# Shaping a minibinder against an Alistipes DUF1735 protein

The target is a DUF1735 domain-containing protein from Alistipes, possibly just one domain of it: MIQKIGFILTVATALLLSSCKKDEPYDHPFVYVIQADDAAYAATSTVSTQATVVRTYNICLSSKELTENLVVDYSFTVGDGLKAGVDFERVTTGNQIVFVPGVYSMPIRIRWLPNAVDASKDNSVTIRIENTSLGFTIGFPGPDQLSRQHTIRKVNM

The starting binder has 64 residues and three helices: MSYVEEAREALREIREDNSEEVHSKAFKAARRLSRALKEGEVPEEDREELAEVVEELKREAGLR

The site includes the target's Lys22 to Tyr26 stretch, strand residues Phe30, Tyr32 and Ser62, and two loop segments, Asp38 to Tyr41 and Phe140 to Leu146. The binder's helix 2 lies across these two segments, its Asn18 loop meets the stretch around Tyr26, and its C-terminal tail rests against the strands. None of these binders has been made or tested, so every structure and binding effect here is computed.

Each variant is compared with the parent sequence, the best design up to that point.

## Helix 2, its neighbors and the C-terminal tail

Adding Ile14Trp/His23Tyr to the binder should make binding much weaker. In the parent, Ile14 on helix 1 hydrogen bonds through its backbone to the target's Lys22, and His23 on helix 2 packs against the target's Tyr26. Both replacements are bulkier and may crowd this edge, but the variant has no reliable bound structure to confirm that.

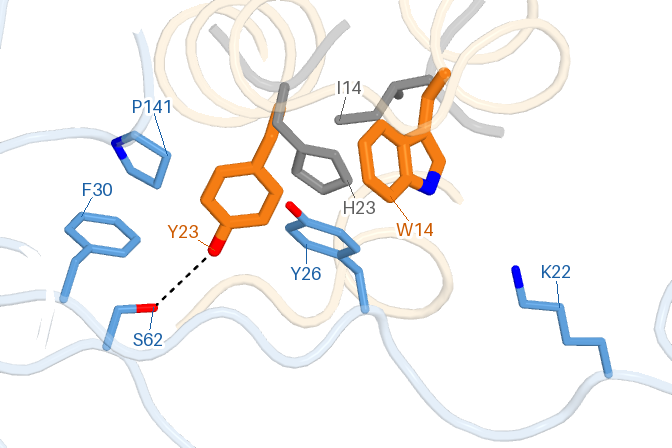
Ile14Trp/His23Tyr near the target's Lys22, Tyr26 and Pro141, with old side chains in gray, new ones in orange and target residues in blue. Here and below, any dashes link polar atoms that lie close in one sampled model; the description keeps to bonds found in a majority of the models.

With Arg15Lys/Phe27Val/Arg31Leu introduced, predicted affinity rises. On helix 2, Phe27 touches the target's Tyr41, Phe140 and Leu146, whereas Val27 keeps only Phe140. Leu31 retains the arginine's contact with Tyr41 and also reaches Phe140. Position 15 only grazes the target's Lys22 either way. Two medium-sized aliphatic groups may suit this aromatic surface better than a ring and a charge, though no mutation can be credited alone. This variant becomes the parent sequence.

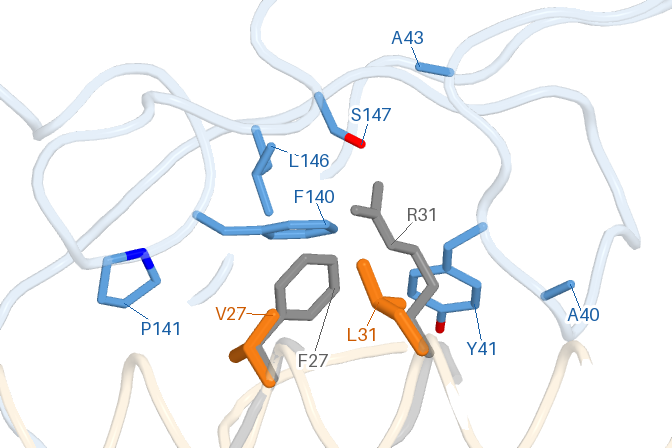
Phe27Val and Arg31Leu beside the target's Tyr41, Phe140 and Leu146.

As a result of Leu63Arg/Arg64Lys, much of the predicted affinity is lost. The parent's Leu63, in the tail, nestles among the target's Phe30, Tyr32, Tyr41 and Phe140. Arg64 packs on the target's Tyr104 and hydrogen bonds through its backbone to Tyr32 and Tyr41. The variant cannot be placed with confidence, and the cost of burying a charge in leucine's aromatic pocket is a plausible cause.

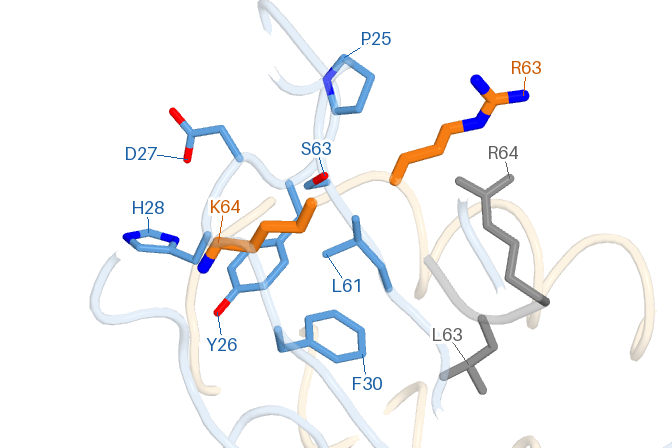
Leu63Arg/Arg64Lys, laid onto the parent's pose, near the target's Tyr26, Phe30 and Leu61.

Adding His23Glu/Arg64Gly should weaken binding greatly, and the binding mode becomes uncertain. Glutamate puts a charge where the binder's His23 lies against the target's Tyr26 and Pro141. Glycine removes the side chain that touches the target's Tyr104 and may loosen the tail. Either could be responsible.

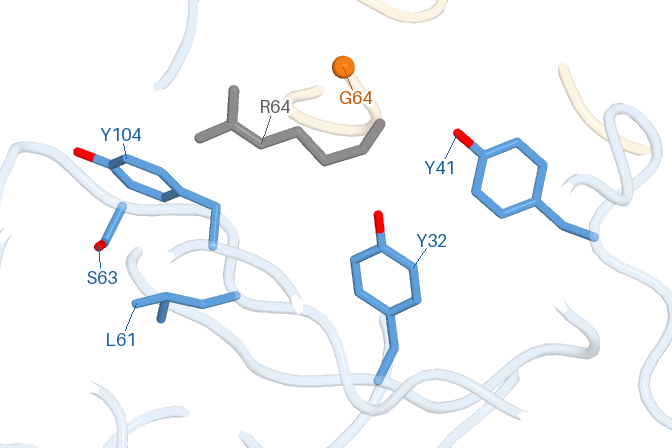
Arg64Gly beside the target's Tyr32, Tyr41 and Tyr104.

With Val27Ala/Arg35His introduced, modelled affinity falls sharply, and no dependable complex emerges. The parent's Arg35 only skims the target's Ala40, while Val27 packs on the target's Phe140. Suspicion therefore falls on the alanine, which may be too short to reach that ring.

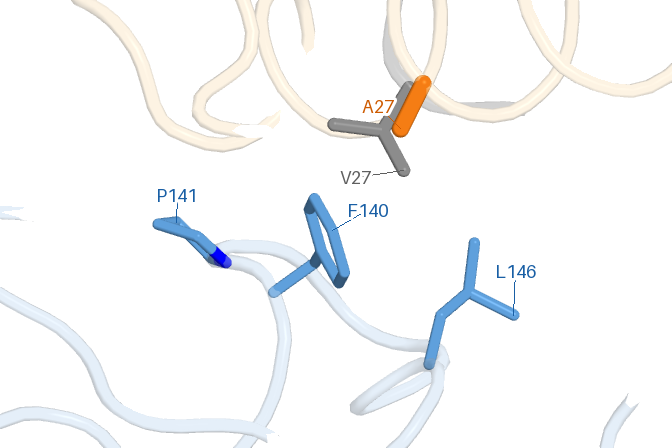
Val27Ala opposite the target's Phe140, Pro141 and Leu146.

As a result of Lys28Ile/Leu63Phe, a large amount of predicted affinity is lost. Isoleucine on helix 2 cannot make Lys28's salt bridge to the target's Asp144, and phenylalanine may be too large and rigid for the pocket that holds Leu63. Both explanations are tentative, since the variant has no trustworthy pose.

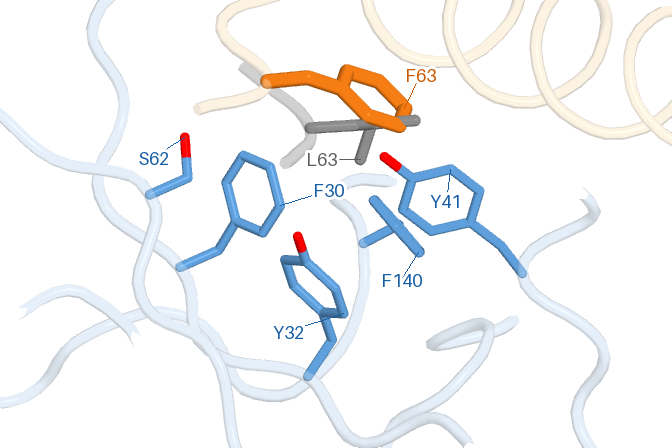
Leu63Phe among the target's Phe30, Tyr32, Tyr41 and Phe140.

## Along the target's Lys22 to Tyr26 stretch and Pro141 loop

Adding Asn18Ile/Arg35Met should make binding far weaker, again without a well-defined complex. The binder's Asn18 hydrogen bonds to the backbone of the target's Pro25 and Tyr26, which an isoleucine side chain cannot do. Its branched shape may also strain the binder's loop. Position 35 has little contact to lose, but its role is not tested separately.

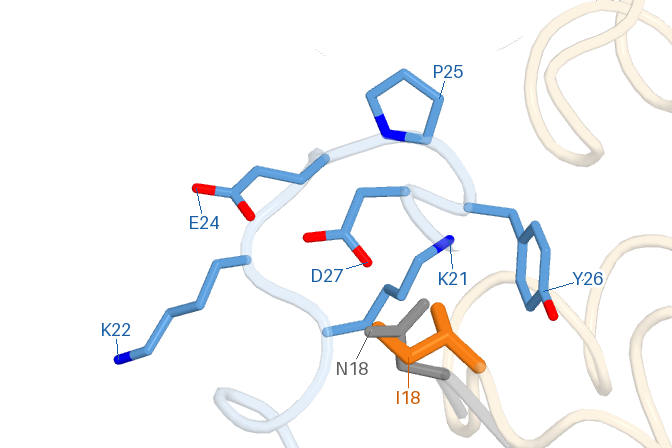
Asn18Ile beside the target's Glu24, Pro25 and Tyr26.

With Glu60Met introduced, computed affinity rises. Glu60, on helix 3, scarcely reaches the target's Lys22. Met60 packs against the target's Asp23 and Glu24 and forms a backbone-to-backbone hydrogen bond with Tyr26. Removing a negative charge probably lets this acidic stretch settle against the binder. The gain comes even though the binder's Ser24 loses its hydrogen bond to the target's Pro141 and Leu31 slips off Phe140. Met60 joins the parent sequence.

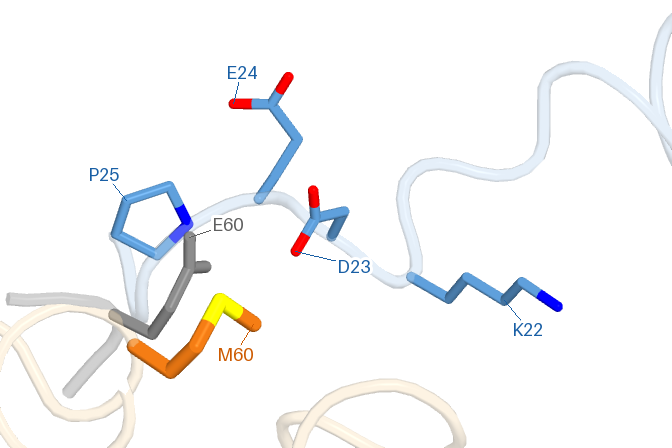
Glu60Met alongside the target's Lys22, Asp23, Glu24 and Pro25.

As a result of Ser24Trp, predicted affinity is lost. The parent's Ser24, on helix 2, only brushes the target's Pro141 to Pro143 segment, whereas tryptophan packs on Gly142 and Pro143. The binder's Glu20 trades packing on Gly142 for a hydrogen bond to its backbone, and Lys28 loses contact with the target's Leu146. In these surroundings, accommodating the ring seems to cost more than it returns.

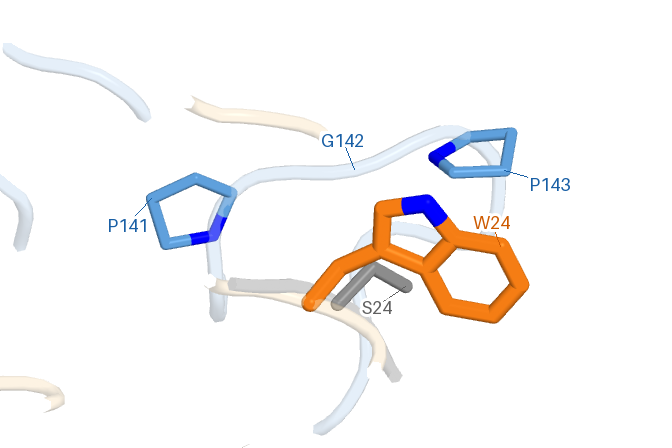
Ser24Trp against the target's Pro141, Gly142 and Pro143.

Adding Asn18Gly should make binding no different. The parent's Asn18 now hydrogen bonds to the backbone of the target's Glu24 and packs on Tyr26. Glycine gives up nearly all of this, while the binder's Leu31 regains Phe140. These asparagine contacts thus look dispensable, so the earlier isoleucine variant may have suffered from its shape or from Arg35Met. The parent keeps Asn18.

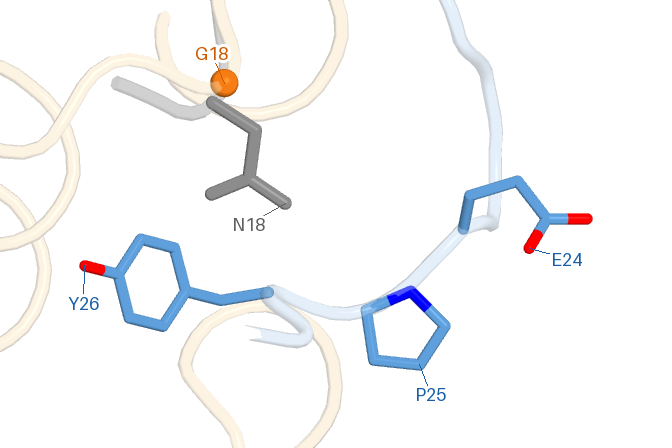
Asn18Gly next to the target's Glu24, Pro25 and Tyr26.

With Ser24Trp/Arg64Ile introduced, modelled affinity falls. Trp24 packs along the target's Gly142 to Asp144 and hydrogen bonds to Asp144, while the binder's Lys28 again leaves Leu146. Ile64 loses arginine's contact with the target's Tyr104, and the backbone hydrogen bonds to Tyr32 and Tyr41 pass to the binder's Leu63. Since Ser24Trp alone is also unfavorable, the loss cannot be pinned on Ile64.

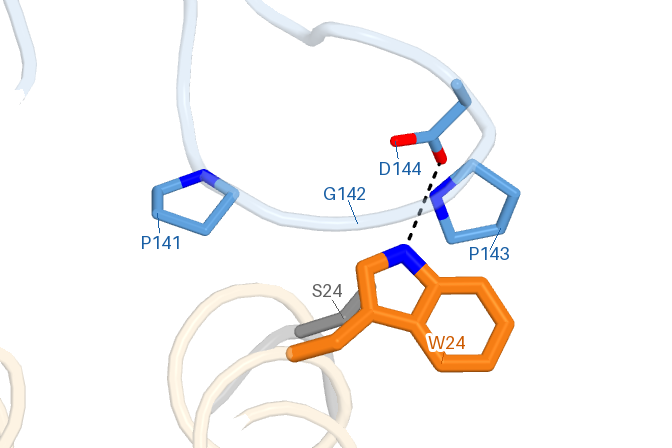
Ser24Trp beside the target's Pro141, Gly142, Pro143 and Asp144.

As a result of Lys15Gln/Ala61Trp, a great deal of predicted affinity is lost. In the current parent, Lys15 packs on the target's Lys22 and forms a salt bridge with Asp23, and neutral glutamine keeps neither interaction. Trp61, on helix 3, makes only glancing contact despite its size. The missing charge pair is a reasonable explanation, though the added bulk may contribute.

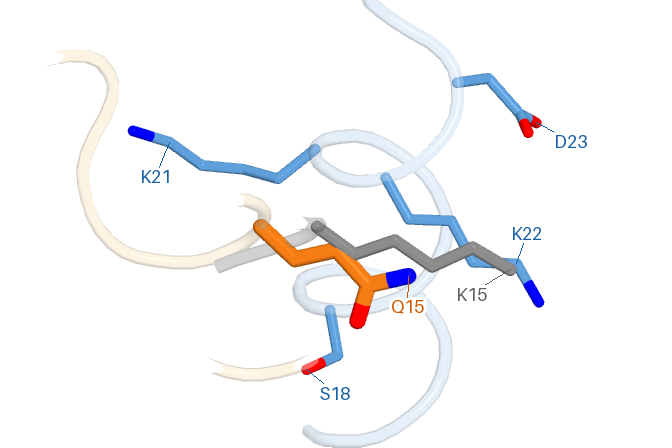
Lys15Gln near the target's Lys21, Lys22 and Asp23.

Adding Glu56Gln/Arg59Leu/Met60Leu, all on helix 3, should make binding weaker. Leu60 preserves methionine's contacts, position 56 stays clear of the target, and Leu59 drops a faint contact with the target's Asp23. The binder's Asn18 also stops packing on Tyr26. These small shifts do not clearly explain the result, although Arg59's positive charge may help near the acidic stretch.

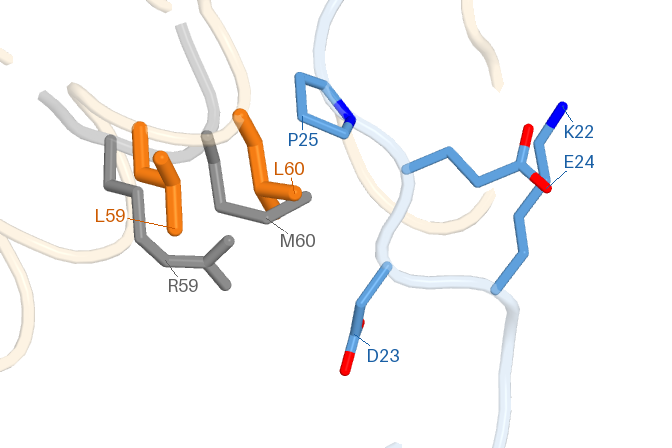
Arg59Leu and Met60Leu beside the target's Asp23, Glu24 and Pro25.

## Across the face of helix 2

With Lys15Asn/Val27Phe/Lys58Val introduced, predicted affinity falls steeply and the pose is left unresolved. Asn15 cannot form the salt bridge to the target's Asp23. Val58, on helix 3, cannot reproduce lysine's hydrogen bond to the backbone of the target's Ala39. Phe27 restores a ring opposite the target's Phe140, but the starting design accommodates that ring, so it is not an obvious sole cause.

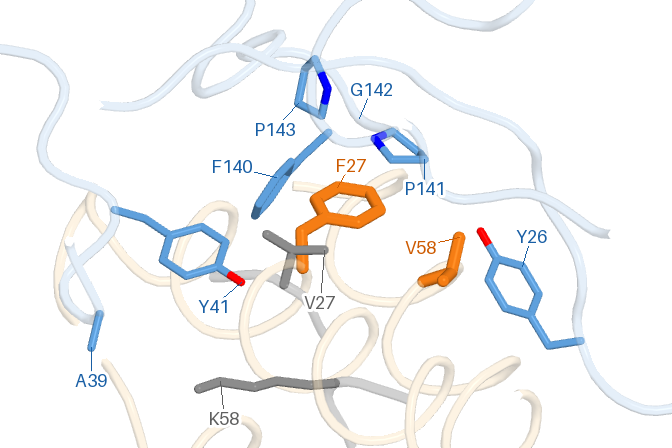
Val27Phe and Lys58Val near the target's Ala39, Tyr41 and Phe140.

As a result of His23Ala/Ser24Trp, predicted affinity is gained. Ala23 still packs on the target's Tyr26 and Pro141 but gives up histidine's contact with Phe30. Trp24 now spans the target's Pro141 to Asp144 and hydrogen bonds to Asp144. The binder's Glu20 reaches Tyr26, and Lys15 adds a backbone hydrogen bond to Asp23. Because Ser24Trp alone weakens this same parent in the model, His23Ala makes the difference, perhaps by leaving room for the ring to seat. Alanine is not tested by itself, and both mutations carry forward.

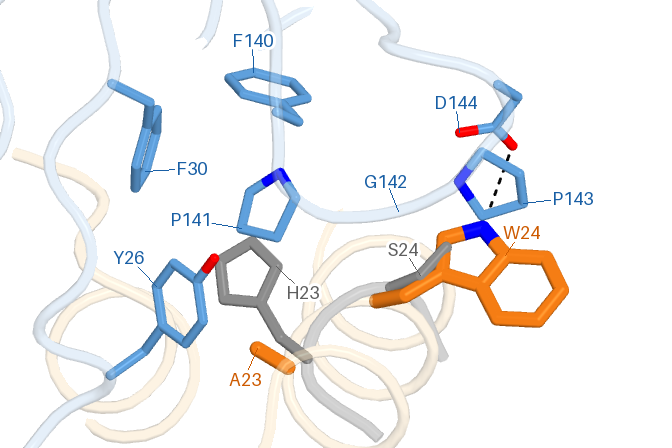
His23Ala/Ser24Trp beside the target's Tyr26, Pro141, Gly142, Pro143 and Asp144.

Adding Ala30Leu/Arg35Lys, both on helix 2, should make binding tighter. Position 30 makes no lasting contact with the target, and position 35 only grazes the target's Ala40, before and after. Some contacts even disappear, including the salt bridge from the binder's Lys28 to Asp144. The contacts therefore do not explain the gain, though leucine might improve the binder's internal packing. Both mutations are kept.

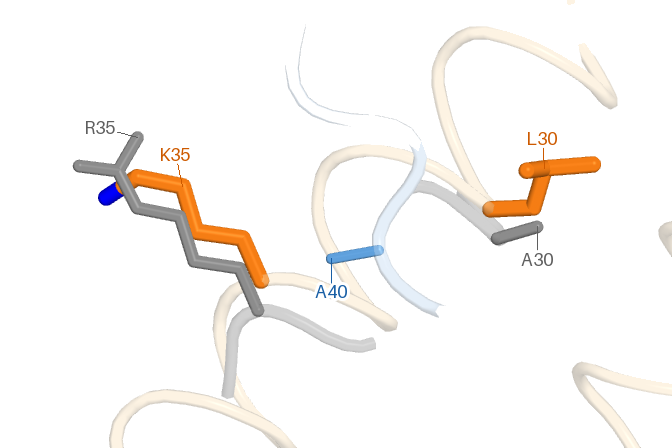
Ala30Leu/Arg35Lys, shown with the target's Ala40.

## What this target asks of a binder

That variant is the best overall, with a confidently modelled interface and far stronger predicted binding than the starting design. It carries Arg15Lys/His23Ala/Ser24Trp/Phe27Val/Ala30Leu/Arg31Leu/Arg35Lys/Glu60Met.

Its sequence is: MSYVEEAREALREIKEDNSEEVAWKAVKALLRLSKALKEGEVPEEDREELAEVVEELKRMAGLR

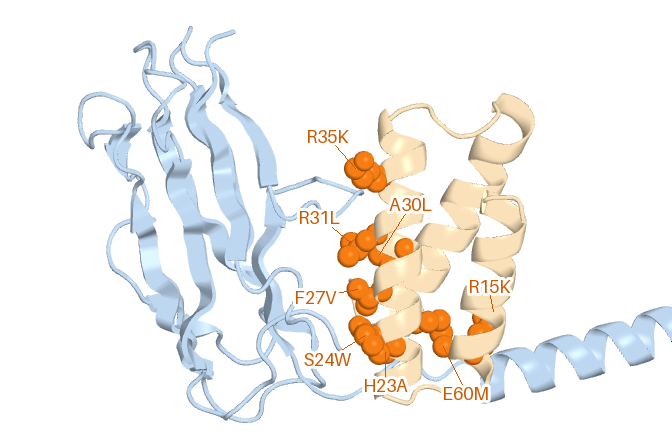
The whole final complex, with the target in pale blue, the binder in pale orange and side chains that differ from the start as orange spheres.

The predictions favor medium-sized aliphatic side chains against the target's aromatic core. The binder's Val27 and Leu31 cover Phe140, Leu31 also meets Tyr41, and Leu63 fills the pocket formed by those rings with Phe30 and Tyr32. On the target's Pro141 to Asp144 loop, they favor tryptophan at binder position 24 when paired with a small alanine at 23.

Along the target's acidic stretch, they favor uncharged methionine at binder position 60, the clearest single gain, and a positive lysine at 15 to pair with Asp23. At the other edge, the binder's Lys38 pairs with the target's Asp38, and Lys58 holds the backbone of Ala39. Leu30 and Lys35 are favored together for reasons that remain unclear, while position 18 tolerates glycine.

The predictions argue against a negative charge at binder position 60 and against Trp24 beside His23. More tentatively, because these changes come only in combinations, they disfavor a charge or ring at 63, tyrosine or glutamate at 23, alanine at 27, isoleucine at 18, and replacing Arg64 or the lysines at 15 and 58.